Target, a DUF3291 domain-containing protein from Actinomycetota: MHVAHLNTSRALAPFDHPLMAGFVDSIARVNATADAAPGFVWRLDDDPDDSIADPVLLGDSLLLVNISVWTDVQALRSWVYGDAAHLEIMKRRHEWFEADDSEFTVPTVCWWVAEGHRPSVAEAEWALLHLRAHGPSETAFPLERAHPR

Starting nanobody, numbered sequentially along the chain: QVQLVETGGGLVQAGGSLRLSCAASGRTFSRYVMAWFRQAPGTEREFVALIFSGGNTLYADSVKGRFVISRDNDKNMAYLQMNSLKSEDTAIYYCGALSDSRSILLILNGEPDYWGQGTQVTVSS

Predicted structure:
Amino acid sequence: MHVAHLNTSRALAPFDHPLMAGFVDSIARVNATADAAPGFVWRLDDDPDDSIADPVLLGDSLLLVNISVWTDVQALRSWVYGDAAHLEIMKRRHEWFEADDSEFTVPTVCWWVAEGHRPSVAEAEWALLHLRAHGPSETAFPLERAHPR
Amino acid sequence: QVQLVETGGGLVQAGGSLRLSCAASGRTFSRYVMAWFRQAPGTEREFVALIFSGGNTLYADSVKGRFVISRDNDKNMAYLQMNSLKSEDTAIYYCGALSDSRSILLILNGEPDYWGQGTQVTVSS
């Protein structure tokens, strides 16, 4: 089994608004450090040639949709908590995203996937809603409280 | 673009079992969340169960523990195994499909991208 991870937060403005430029200009470089990290498997990319409309999380176009798959929780935690480029973006998150002060409104969710599976936005929504409704479990858990398999 | 055909409906005694099948035609079955809905006379169509291409599932509370949704991506099939059937399970059962790039809230609100024609399930006491 691999671990899937959704990182989401509600942006203060549409992503093409000048307010978001610092985030948008940085995100490709920050994602590249994750994609080169030990244990990285796959990332959901926006395909500009895809005829399907851009994915929208929970019907809210201001929600960031950043989905990735890692070999294990430790690999994911090592990048999330240790990568300098990622930590720099996190220090500035208040410039771009709404505050999230509640444990059950934490902007991440993890869930288990079979090796080779590429999770969808709909699947990430299911995991997020499960975490919010039931708290941490084997089904869906926050990165801070990884639930053993 | 996607056509869905349900089979396996019929008359069954209370406490019995029945398996519904949904055959999907068209491309890229693995890109769809598959779901079952049902509608009894005089009621609105209600969500029963869904399954993602990776096998994760969600059930309505009224069927949890009794019904099992499954899929075979190689054969473009979704299934609903219905056990411990009750008279209140009597309904027309519909297969639905939603592109996995769209919000799961659409299935939960009864708005998948595609519908089948429906198959009647009647549970006699």

All structures and binding outcomes here were computed, not measured.

## Variant 1

With G54→T and N56→P in CDR2, the binder was predicted to fall far behind the starting design. Binder G54 had grazed target H117, and N56 had rested against target W126. The variant could not be placed reliably, leaving the cause unresolved.

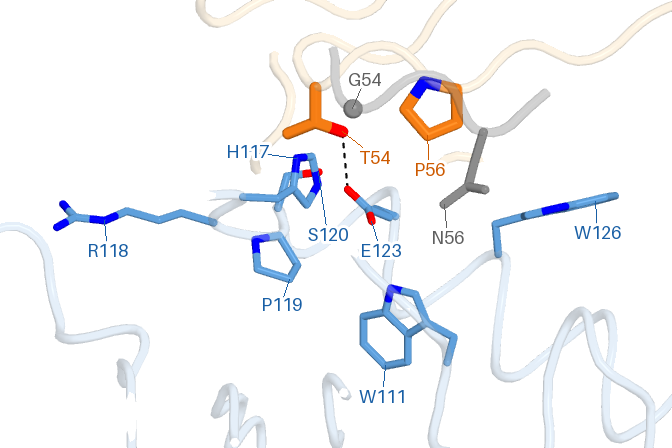
G54→T and N56→P near target H117, E123 and W126, with old side chains gray, new ones orange and target residues blue. Here and below, any dashes link polar atoms that lie close in one sampled model; a bond that most other predictions lack is treated as absent in the text.

## Variant 2

The sequence containing G54→T and the CDR3 change S99→H was predicted to bind more loosely than the start. Binder G54 and S99 had only brushed target H117 and I52, respectively. Both replacements added bulk, but no dependable pose showed whether that mattered.

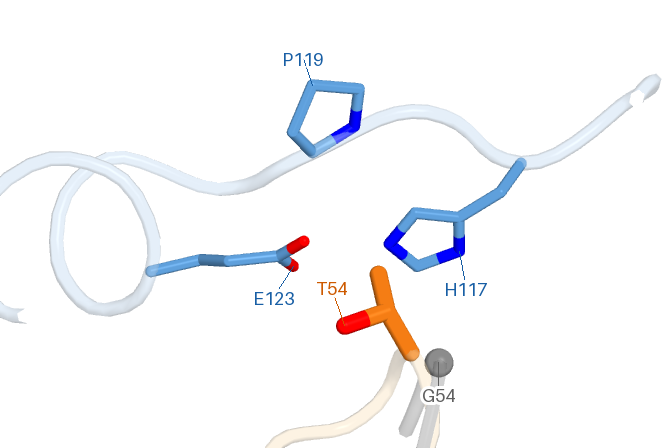
G54→T, overlaid on the earlier pose, near target H117, P119 and E123.

## Variant 3

When S30→R in CDR1 and F52→P in CDR2 were introduced, the start remained much the better predicted binder. Binder S30 had lacked a stable contact, whereas F52 had lain against target A122, E123 and W126. The new pose was uncertain, but proline may have both shortened this reach and distorted the strand.

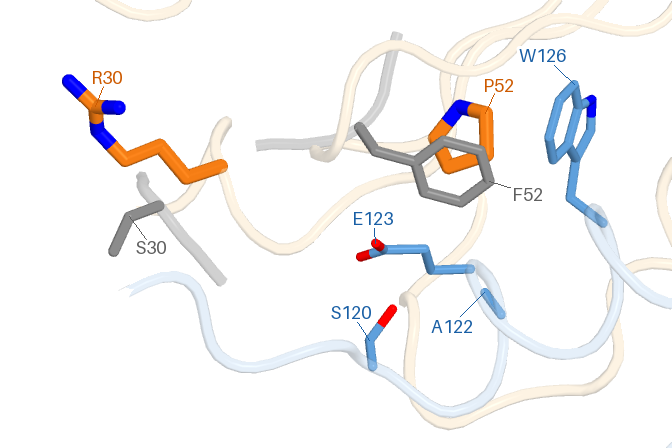
S30→R and F52→P, with target A122, E123 and W126.

## Variant 4

For the F52→L and I107→L variant, predicted binding was far better, and it became the current lead. Binder L52 kept phenylalanine's contacts with target E123 and W126 but lost A122. In CDR3, residue 107 made no lasting contact before or after.

Elsewhere, binder D100 gained a backbone hydrogen bond with target V121, and binder I104 gained contacts with target W126 and L129. The smaller leucine may have let CDR3 settle against the helix, although neither change was tested alone.

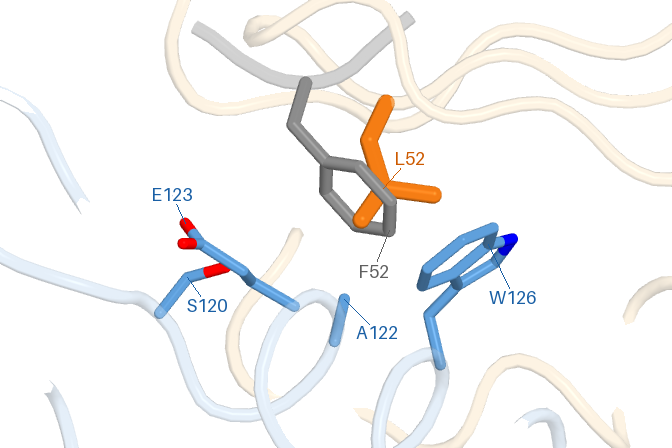
F52→L beside target A122, E123 and W126.

## Variant 5

With T57→G in CDR2 and I104→N in CDR3, the binder was expected to underperform the current lead by a wide margin. Binder T57 had made a backbone hydrogen bond to target W126. I104 had made one to target E125 while nestling among A122, E125, W126 and L129. No reliable pose emerged, but polar asparagine plausibly suited this largely nonpolar patch poorly, and glycine may have loosened CDR2.

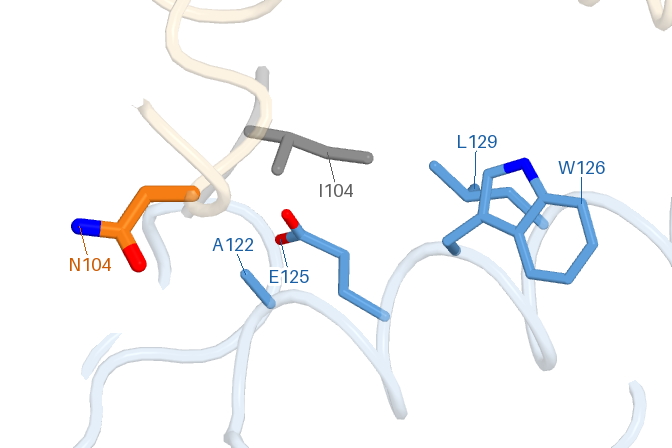
I104→N among target A122, E125, W126 and L129.

## Variant 6

The sequence containing N56→Y and D100→Q was predicted to bind far more loosely than the current lead. Binder N56 had touched target W126, while D100 in CDR3 had lain against target S120 and paired its backbone with V121 and A122. The variant's placement was uncertain; a longer side chain may have disturbed that close pairing.

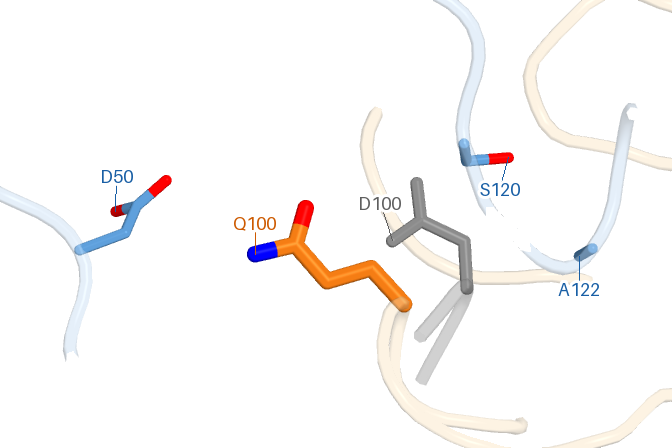
D100→Q, overlaid on the earlier pose, near target D50, S120 and A122.

## Variant 7

When N56→P and S99→H were combined, predicted binding roughly matched the current lead, which was retained. Binder P56 preserved asparagine's contact with target W126, and H99 grazed target I52 where serine had made no stable contact. Both changes had appeared in poorer variants, so their effects seemed to depend on the surrounding sequence.

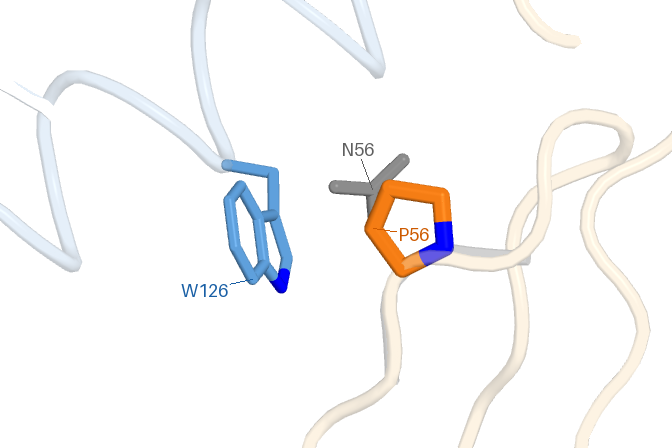
N56→P beside target W126.

## Variant 8

For the N56→T and S103→Y variant, predicted binding was far worse than the current lead's. Binder N56 had contacted target W126, and S103 in CDR3 had hydrogen-bonded to target E125 and the G59 backbone. The complex could not be modelled with confidence, but tyrosine was probably too large to put its hydroxyl where serine's had been.

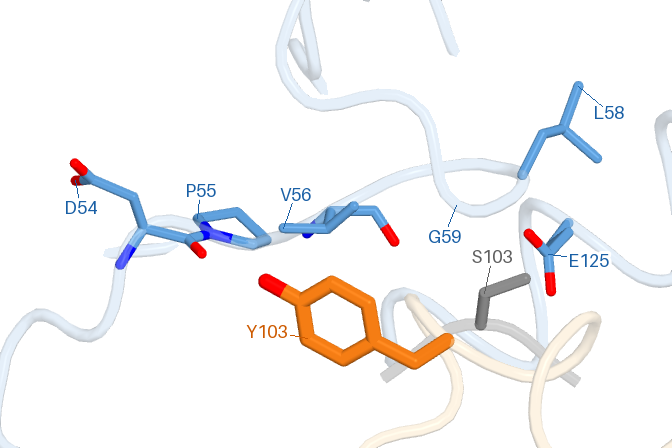
S103→Y, overlaid on the earlier pose, near target V56, L58, G59 and E125.

## Variant 9

With T57→S and the CDR3 change L105→R, the binder was predicted to trail the current lead badly. Binder S57 kept the backbone bond to target W126, and R105, like leucine, lay against target L58. The contacts thus did not explain the loss, though a charge beside nonpolar L58 may have been costly.

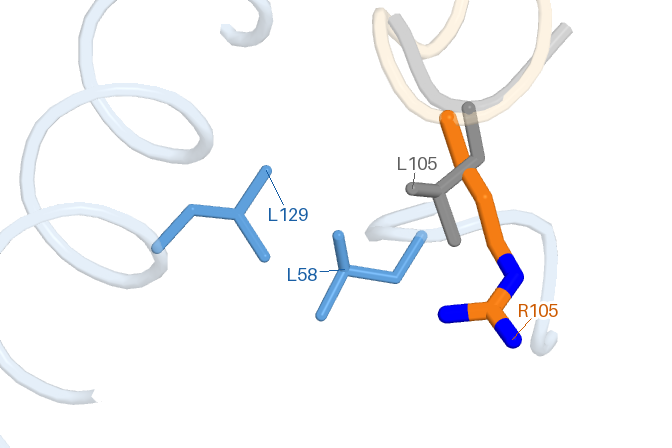
L105→R near target L58 and L129.

## Variant 10

The sequence containing R31→N in CDR1 and N56→Y was predicted to bind much more loosely than the current lead. Binder R31 lost its salt bridge with target D50, and asparagine formed nothing stable instead. Binder Y56 added target E123 to the existing W126 contact, and binder L52 reached target A122. These gains apparently did not offset the lost charge pair or the bulk of tyrosine.

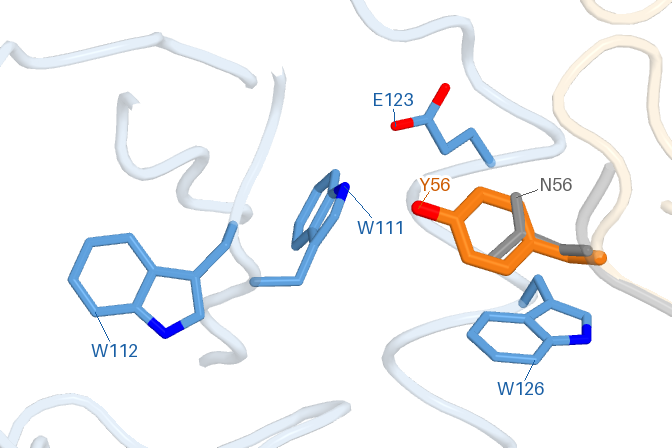
N56→Y near target W111, E123 and W126.

## Variant 11

When T57→K and D100→G were introduced, the current lead remained the better predicted binder. Binder K57 only skimmed target W126, losing threonine's hydrogen bond. G100 kept the backbone bond with target V121 but lost A122 and S120.

The pose shifted: binder R31 gained a salt bridge with target D47 and contact with R118, and binder S53 hydrogen-bonded to target S120. However, binder I104 left target W126 and L129, suggesting that the new contacts could not replace this hydrophobic anchor.

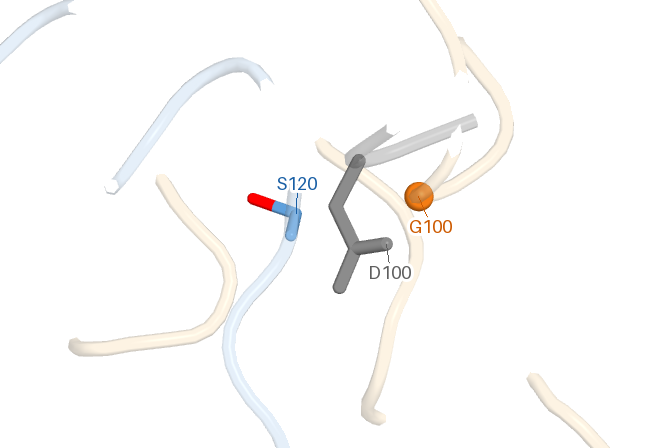
D100→G near target S120, with the old binder overlaid on the new pose.

## Variant 12

For the G54→T and R102→K variant, predicted binding was better, and it became the current lead. Binder T54 rested against target E123, where glycine had made no lasting contact. In CDR3, K102 retained arginine's slight contacts with target V56 and A122 but not E125. The added threonine contact may have helped, but G54→T had also featured in two poorer variants and could not be credited alone.

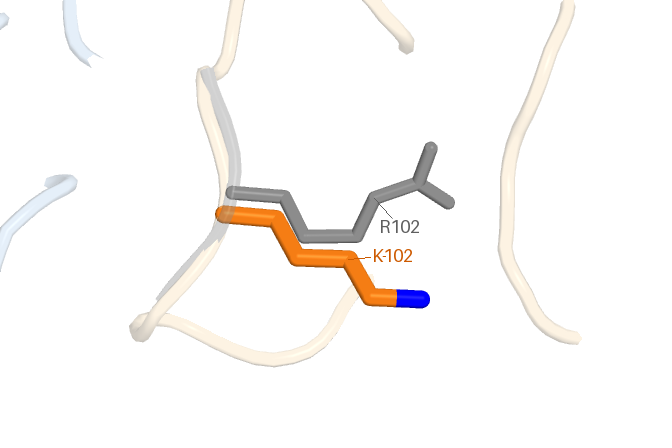
R102→K, with no target residue close enough to be drawn.

## Variant 13

With R31→G and S103→E, the binder was expected to underperform the current lead. Binder residue 31 had no stable contact in either design. E103 touched target V56 and hydrogen-bonded to the L58 and G59 backbone, but exchanged serine's bond to target E125 for a close approach of two negative charges. Repulsion was a likely cause, and binder T54 also lost target E123.

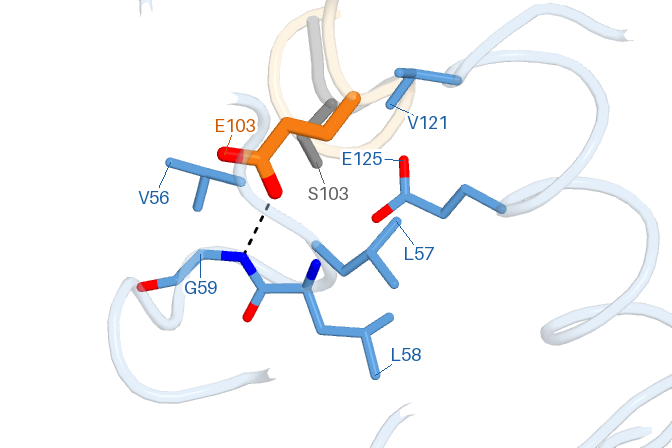
S103→E near target V56, L58, G59 and E125.

## Variant 14

The sequence containing D100→E and K102→R was predicted to bind more loosely than the current lead. Binder E100 hydrogen-bonded to target S120 and both touched and paired with A122, but lost the backbone bond with V121. Restored binder R102 lay against target I52 instead of grazing V56 and A122. The longer acid may have pulled the backbones out of alignment.

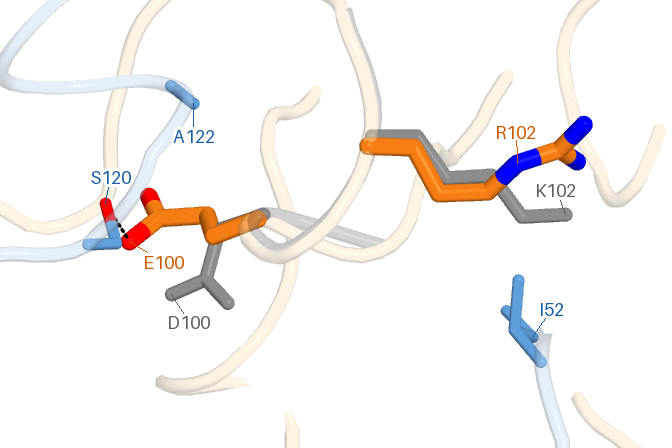
D100→E and K102→R near target I52, S120 and A122.

## Variant 15

When D100→V accompanied K102→R, the current lead was by far the better predicted binder. No trustworthy pose showed whether binder residue 100 still met target S120, V121 and A122. Only this residue differed from variant 14, suggesting that branched, nonpolar valine suited the site even less than glutamate.

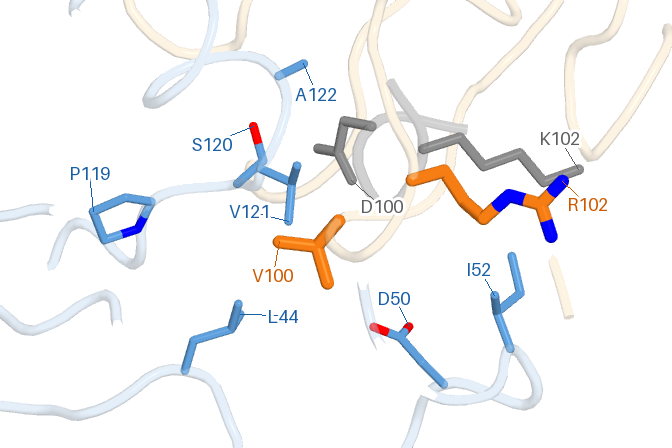
D100→V and K102→R near target I52, S120, V121 and A122.

## Variant 16

For the T57→L and S101→I variant, predicted binding was far worse than the current lead's. Binder L57 kept the backbone bond to target W126. In CDR3, I101 lay against target I52, replacing serine's light contacts with P55 and V121. The contacts offered no clear explanation.

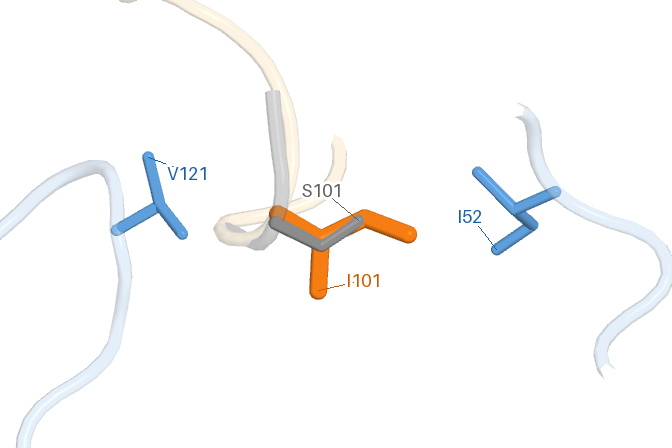
S101→I near target I52 and V121.

## Final design and target preferences

Variant 12 was best overall, carrying F52→L, G54→T, R102→K and I107→L. It had a confidently modelled interface and was predicted to bind far better than the start.

Final sequence: QVQLVETGGGLVQAGGSLRLSCAASGRTFSRYVMAWFRQAPGTEREFVALILSTGNTLYADSVKGRFVISRDNDKNMAYLQMNSLKSEDTAIYYCGALSDSKSILLLLNGEPDYWGQGTQVTVSS

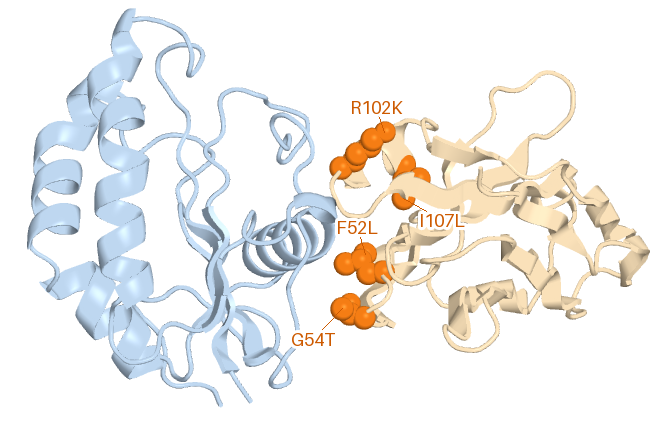
The final complex, with the target pale blue, the binder pale orange and side chains differing from the start as orange spheres.

The predictions favored a binder that gripped the target's V121–L129 helix and neighboring loops. In CDR3, this meant hydrophobic I104 against target A122, E125, W126 and L129, and L105 against target L58. It also meant short polar side chains: binder D100, pairing its backbone with target V121 and A122, and S103, bonding to target G59 and E125.

In CDR2, the predictions favored moderately sized L52 against target E123 and W126, and T54 against E123. Binder N56, or proline in one background, contacted target W126, while binder T57 supplied a backbone bond to it.

Because changes came in pairs, individual liabilities remained inferences. The predictions argued against replacing binder T57 or D100, and against proline at 52, tyrosine at 56, bulk or negative charge at 103, and polar or charged residues at 104 and 105. Extra contacts alone did not ensure better predicted binding.